Student: The target is a DNA-binding protein from Microcystis. Its site mixes oily and charged side chains across helices and loops, so how does a minibinder cover the oily parts without leaving the charges stranded?

The target sequence is MEGDSDRWAHLDIYEQKLTAKVREEYDQIMGNNQDILAIAAQYEISKIDIRRAKDYAFGSGVSRYQFFPEGLMVAAWRRLAGAQGNNLDRMFLNHEIYESDLVINRGFSQQQAHLLAQKQYPWSDSIQQTR

The starting binder is SSRYDEFAEVLEEIVEAWKEEGEKKGGKASPKERLIVKKFAEYYRRAKDIVERYKAGEITEEEADDELHKVKDEAEEFLRKVINRKRVSLFYRL

Folding the sequences together gives this model.
Amino acid sequence: MEGDSDRWAHLDIYEQKLTAKVREEYDQIMGNNQDILAIAAQYEISKIDIRRAKDYAFGSGVSRYQFFPEGLMVAAWRRLAGAQGNNLDRMFLNHEIYESDLVINRGFSQQQAHLLAQKQYPWSDSIQQTR
Amino acid sequence: SSRYDEFAEVLEEIVEAWKEEGEKKGGKASPKERLIVKKFAEYYRRAKDIVERYKAGEITEEEADDELHKVKDEAEEFLRKVINRKRVSLFYRL
Repeated sequence: MEGDSDRWAHLDIYEQKLTAKVREEYDQIMGNNQDILAIAAQYEISKIDIRRAKDYAFGSGVSRYQFFPEGLMVAAWRRLAGAQGNNLDRMFLNHEIYESDLVINRGFSQQQAHLLAQKQYPWSDSIQQTR
Repeated sequence: SSRYDEFAEVLEEIVEAWKEEGEKKGGKASPKERLIVKKFAEYYRRAKDIVERYKAGEITEEEADDELHKVKDEAEEFLRKVINRKRVSLFYRL
């Protein structure tokens, strides 16, 4: 897909071609208006925290912090939204809640926030060990 | 079953996307583009062979799953080097 708008402009043309399906999934997640409520009810987490984490990970945060699209994040979010989240999916959610709070509410750089969030909620290391 | 067919389809789509990009450049693909097409054409052929042997009853589901995950791991490792990213998770449905 050539010339993604402002959201994915940080990806080069090779990355855009390779990630097209994952990026479509990000759009579908952001278009879902029922997932925040479902997740909040299931895990007893505030809707404000979940909305912040969702927008940070899949929405406006993508272009602002130049994230790379991750299929495993899509899978984790969809399981959470469908009330089928496993322990690793919960770790992913807590990681994004904590990292986004540090960046958006507490003034940390994304790089610093990611290091702190990875120390507390080492999701990416944990999914590698389950492979 | 259908996740195996989906995996092979994703590999094929990557090959087609890169062939289309080379055609847009007036037909001469860069060395990087040629390598990507070559590698993913091979990954696709391997995946199709595994799926066909599984459907023919020549290998078990466990064997097919193991072999397909090896193809996935090799493809993701190759992509990490080509696009210089530490993590690539394009085949999340396998």

Tutor: We can compare each variant with the incumbent, the best design so far. Every structure and binding change here is a computational prediction, not an observation.

Student: What happens with R85A and Y92I?

Tutor: The pair is computed to be strongly unfavorable. In the binder's terminal loop, Arg85 forms a salt bridge with target Glu15 and touches Phe68, while Tyr92 lies against target Val22 and Gly71 and hydrogen-bonds to Glu25. Neither replacement can supply those polar interactions. No reliable pose emerges, and the blame cannot be divided.

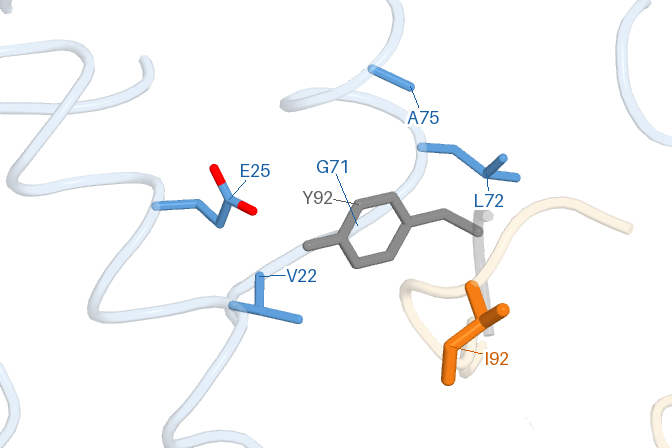
Y92I is overlaid on the incumbent's pose near target Val22, Glu25 and Gly71, with the old side chain gray, the new orange and target residues blue. Dashes in these pictures mark polar contacts in a single prediction; the discussion ignores those that don't recur across predictions.

Student: And S89A?

Tutor: It is computed to be unfavorable. Ser89, in the same loop, hydrogen-bonds to target Glu70 and the backbone of Gly71 and Leu72. Losing its hydroxyl may weaken that network, though the alanine variant's placement is uncertain.

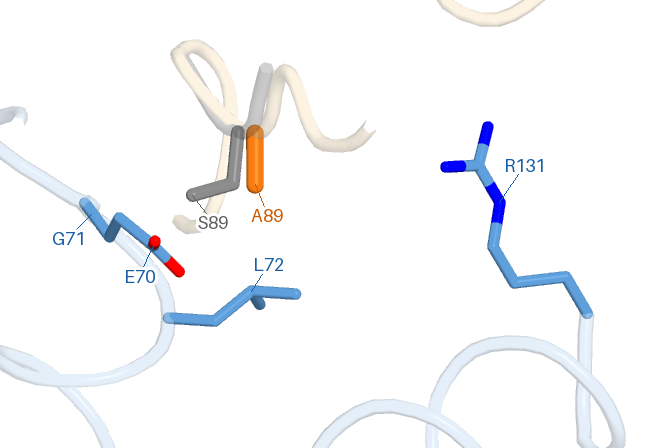
S89A is shown with target Glu70, Gly71 and Leu72.

Student: What about G22L?

Tutor: This is computed to be strongly favorable, and becomes the incumbent. Gly22, in the binder's first helix, has no stable target contact, and leucine only grazes target Tyr14. Nearby, binder Trp18 gains a hydrogen bond to that tyrosine's backbone and Glu21 settles against it, although binder Lys32 lets go. Replacing flexible glycine may steady the helix.

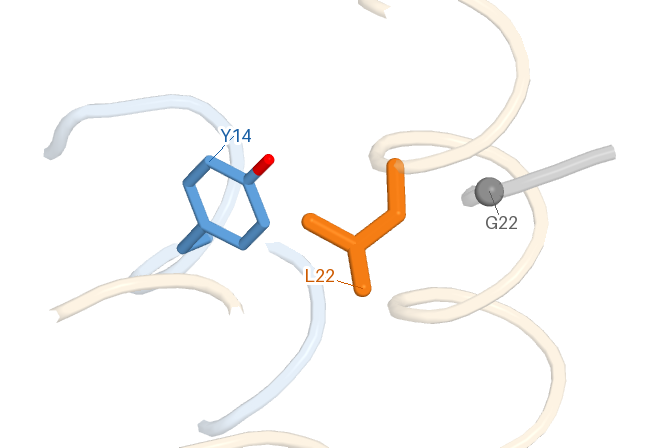
G22L is shown beside target Tyr14.

Student: How does I83V fare?

Tutor: It is computed to be highly unfavorable. Ile83, in the binder's third helix, rests on target Phe68, whereas valine merely brushes Glu15 and Leu18. The shorter side chain probably leaves this patch underfilled.

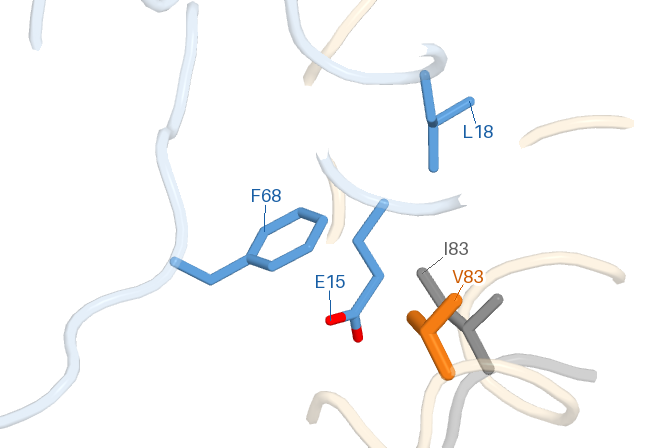
I83V appears among target Glu15, Leu18 and Phe68.

Student: Suppose we combine W18F and R85I?

Tutor: Together they are computed to be very unfavorable, with no dependable pose. Phenylalanine lacks the ring NH that binder Trp18 can offer target Tyr14's backbone, and isoleucine cannot reproduce Arg85's salt bridge to target Glu15. Either replacement could be responsible.

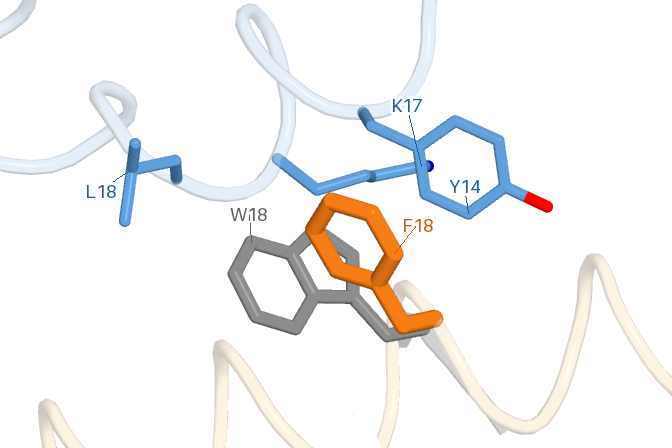
W18F is overlaid on the incumbent's pose near target Tyr14, Lys17 and Leu18.

Student: What does I14L do?

Tutor: The replacement is computed to be unfavorable. Both isomers reach target Leu18 from the first helix, and binder Glu21 even gains a salt bridge to target Lys17. The contacts do not explain the decline.

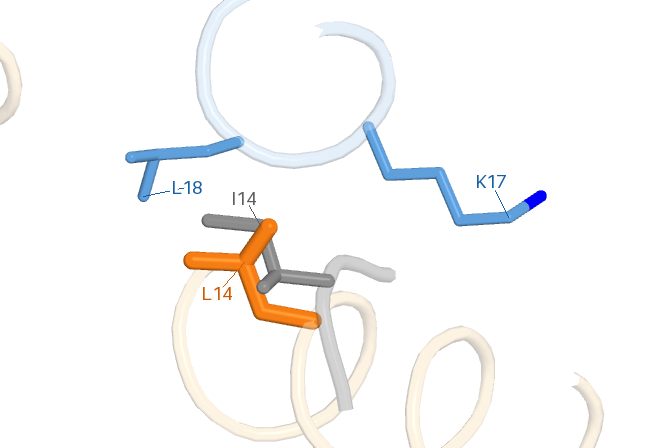
I14L is shown with target Lys17 and Leu18.

Student: And R85W?

Tutor: That is computed to be strongly unfavorable. Tryptophan lies against target Tyr14, Glu15 and Leu18, but gives up arginine's salt bridge to Glu15. Binder positions 85 and 83 also lose touch with target Phe68. The new packing apparently cannot repay those losses.

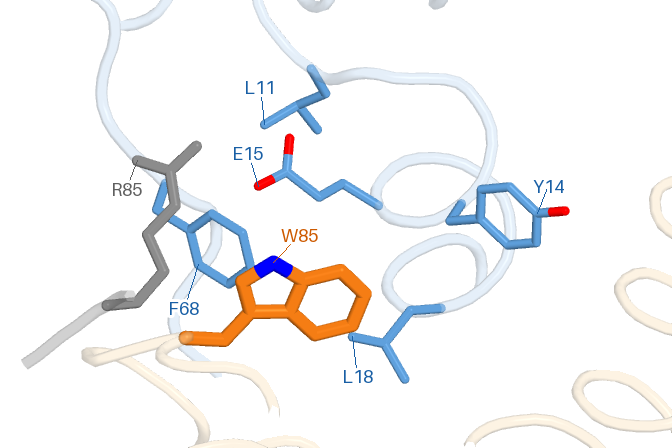
R85W appears with target Tyr14, Glu15, Leu18 and Phe68.

Student: What about Y92K?

Tutor: It is computed to be very unfavorable, and the binder cannot be placed reliably. The incumbent's Tyr92 hydrogen-bonds to target Glu25 and covers Gly71 and Val74. Lysine could in principle pair with glutamate, but offers no flat ring for packing.

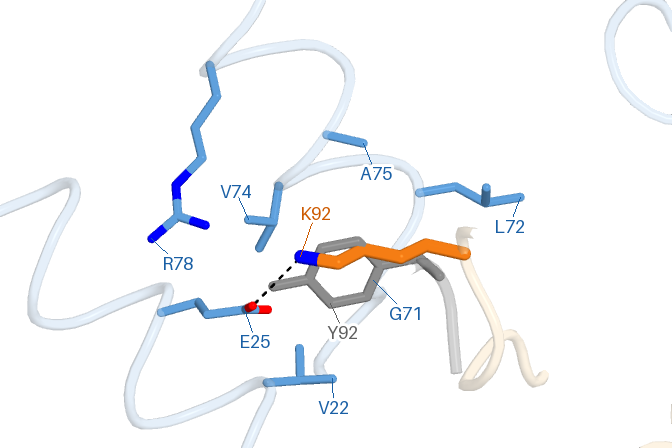
Y92K is shown near target Glu25, Gly71 and Val74.

Student: How about V10P?

Tutor: Proline here is computed to be highly unfavorable. Binder Val10 leans on target Lys21 from the first helix. Proline lacks a backbone NH and probably disrupts that helix, though there is no trustworthy pose to inspect.

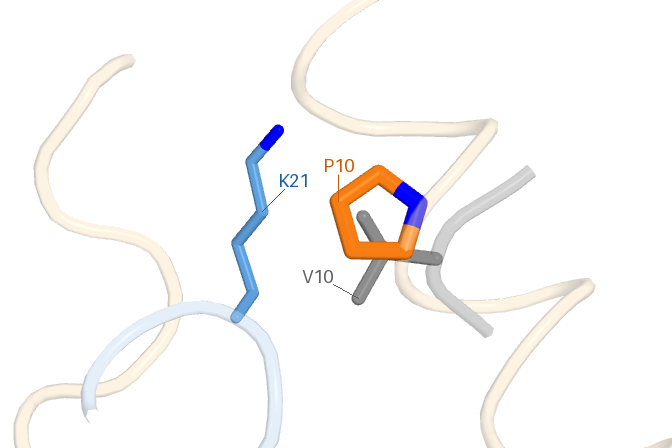
V10P is shown beside target Lys21.

Student: And Y92R?

Tutor: This is computed to be strongly unfavorable, again without a credible pose. Neither arginine nor lysine stands in for tyrosine beside target Glu25, suggesting that complementary charge alone is insufficient there.

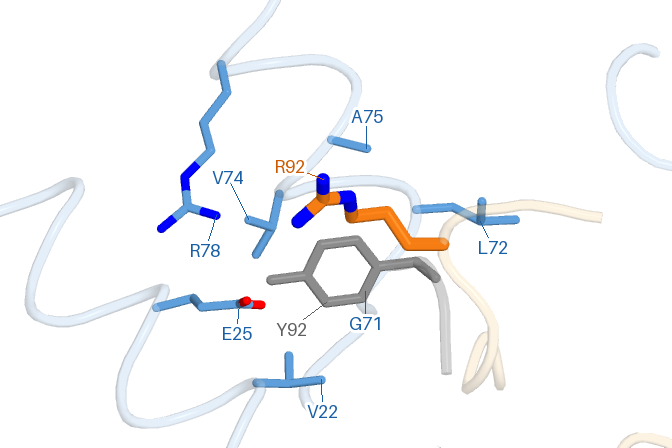
Y92R appears near target Glu25, Gly71 and Val74.

Student: What happens with W18L?

Tutor: It is computed to be favorable, and joins G22L in the incumbent. The binder's new leucine keeps contact with target Tyr14 and Leu18 but loses tryptophan's hydrogen bond and Lys17 contact. Binder Glu21 now forms a salt bridge with target Lys17, and binder Leu22's backbone hydrogen-bonds to target Tyr14. A smaller side chain may let the helix seat better.

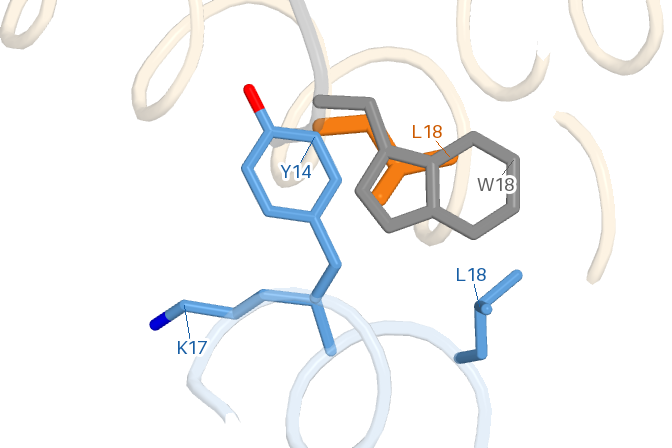
W18L is shown with target Tyr14, Lys17 and Leu18.

Student: What about L79V with I83F?

Tutor: The combination is computed to be favorable, and both third-helix replacements carry forward. Binder position 79 still touches target Leu18, while position 83 trades target Phe68 for Asp12, Glu15 and Leu18. Binder Val88 takes up contact with Phe68. Shrinking one side chain may make room for the other's ring, but neither is tested alone.

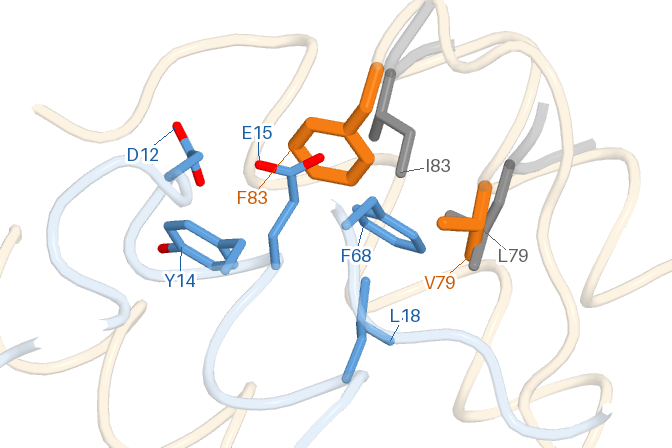
I83F and L79V appear with target Asp12, Glu15, Leu18 and Phe68.

Student: And L18V with V79W?

Tutor: These are computed to be strongly unfavorable together. Binder Val18 keeps target Tyr14 but no longer reaches target Leu18. Binder Trp79 spreads beyond that leucine to target Thr19 and Phe68, and hydrogen-bonds to Glu15. Lost reach or crowding could outweigh the added contacts.

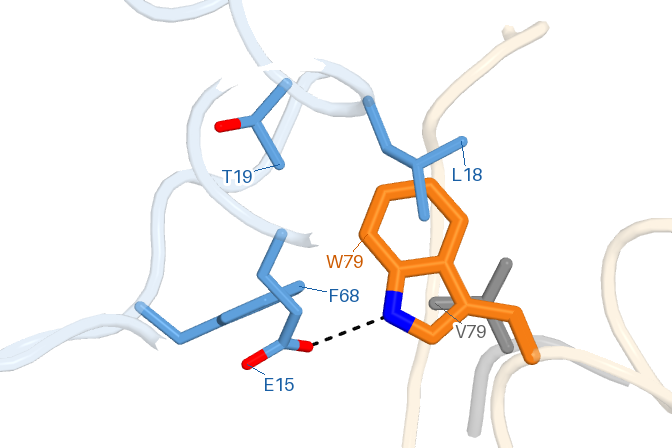
V79W is shown among target Glu15, Leu18, Thr19 and Phe68.

Student: How do V88M and L90V fare?

Tutor: This loop variant is computed to be highly unfavorable. Methionine preserves the contact with target Phe68, but where binder Leu90 rests on target Thr19, valine only skims Leu18, Thr19 and Val22. Binder Tyr92 also loses its packing against target Glu25. The loop may fit more loosely, through either replacement.

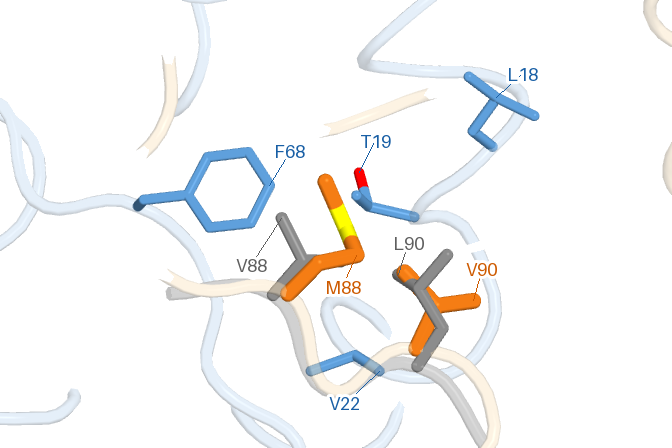
L90V and V88M appear with target Leu18, Thr19, Val22 and Phe68.

Student: What of A17D with R93F?

Tutor: The pair is computed to be roughly neutral, so the incumbent stays. In the first helix, aspartate touches target Lys17 as alanine does. Loop residue Arg93 has no lasting partner in the incumbent, whereas phenylalanine meets target Lys21. That lysine's salt bridge moves from binder Glu13 to Glu6, perhaps an even trade.

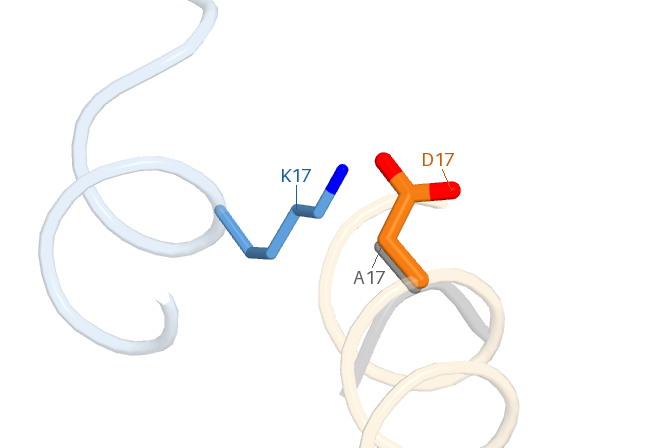
A17D is shown beside target Lys17.

Student: And V10Q?

Tutor: It is computed to be about neutral and is not kept. Glutamine lies against target Lys21 as valine does, so this position seems to accept a polar side chain that is compatible with a helix.

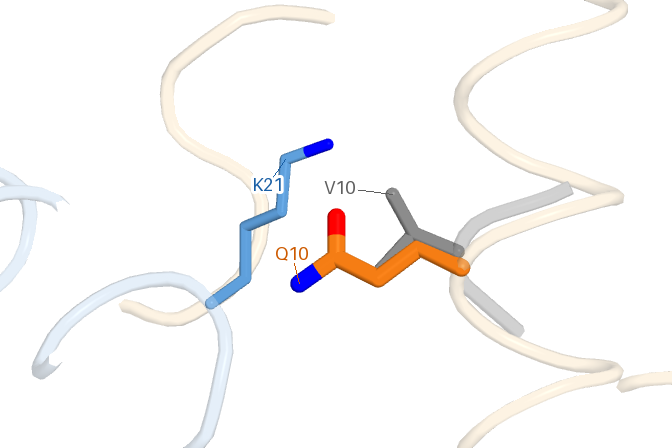
V10Q appears beside target Lys21.

Student: What does E33D do?

Tutor: Shortening this second-helix acid is computed to be essentially neutral, leaving the incumbent unchanged. Both versions touch target Tyr14. Binder Lys25 gains contact with that tyrosine while binder Asp73 loses its salt bridge to target Arg131, changes that may offset each other.

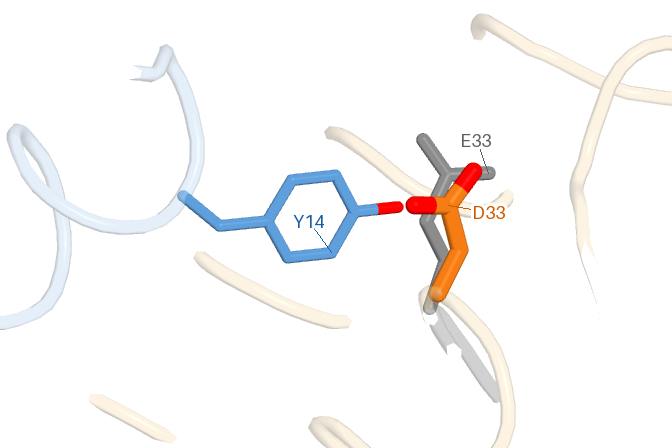
E33D is shown with target Tyr14.

Student: How about A17D with L90I?

Tutor: This variant is computed to be about neutral and is not adopted. Binder position 17 still meets target Lys17, and isoleucine shifts the loop's contact from target Thr19 to Leu18. Retaining leucine's bulk may be enough.

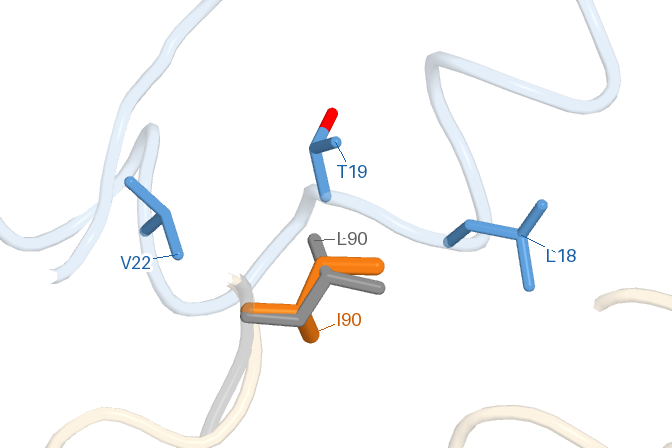
L90I appears near target Leu18, Thr19 and Val22.

Student: Which design comes out best overall?

Tutor: The one carrying G22L, W18L, L79V and I83F, which is computed to be far more favorable than the start and has a confidently predicted interface.

Its sequence is SSRYDEFAEVLEEIVEALKEELEKKGGKASPKERLIVKKFAEYYRRAKDIVERYKAGEITEEEADDELHKVKDEAEEFVRKVFNRKRVSLFYRL

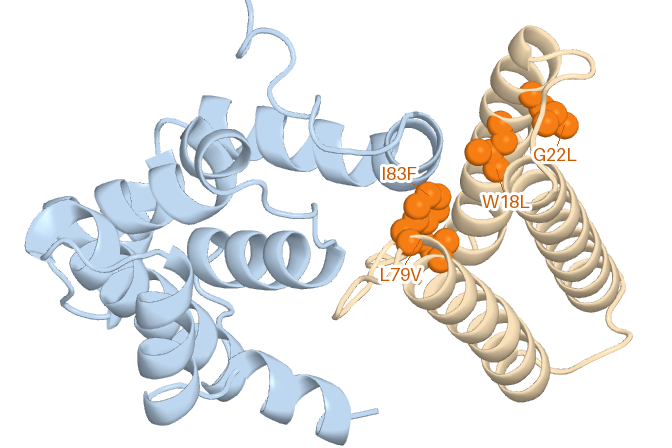
The whole final complex shows the target in pale blue and the binder in pale orange, with side chains that differ from the start as orange spheres.

Student: So what does this target want from a binder?

Tutor: The predictions favor well-fitted nonpolar side chains around target Tyr14 and Leu18: leucines at binder positions 18 and 22, isoleucine rather than leucine at 14, and Val79 together with Phe83. Around that patch they favor complementary charges, with binder Arg85 meeting target Glu15. Binder Glu13, Glu21 and Arg87 also pair with target Lys21, Lys17 and Glu70, respectively, though no variant replaces them.

In the binder's loop, they favor serine at 89 for hydrogen bonds to the target backbone, probably a leucine-sized side chain at 90, and tyrosine at 92 for both packing and hydrogen bonding. Binder positions 10, 17, 33 and 93 appear more tolerant. The predictions argue against proline at 10, valine at 83, tryptophan in place of Arg85, and trading Tyr92's ring for a positive charge.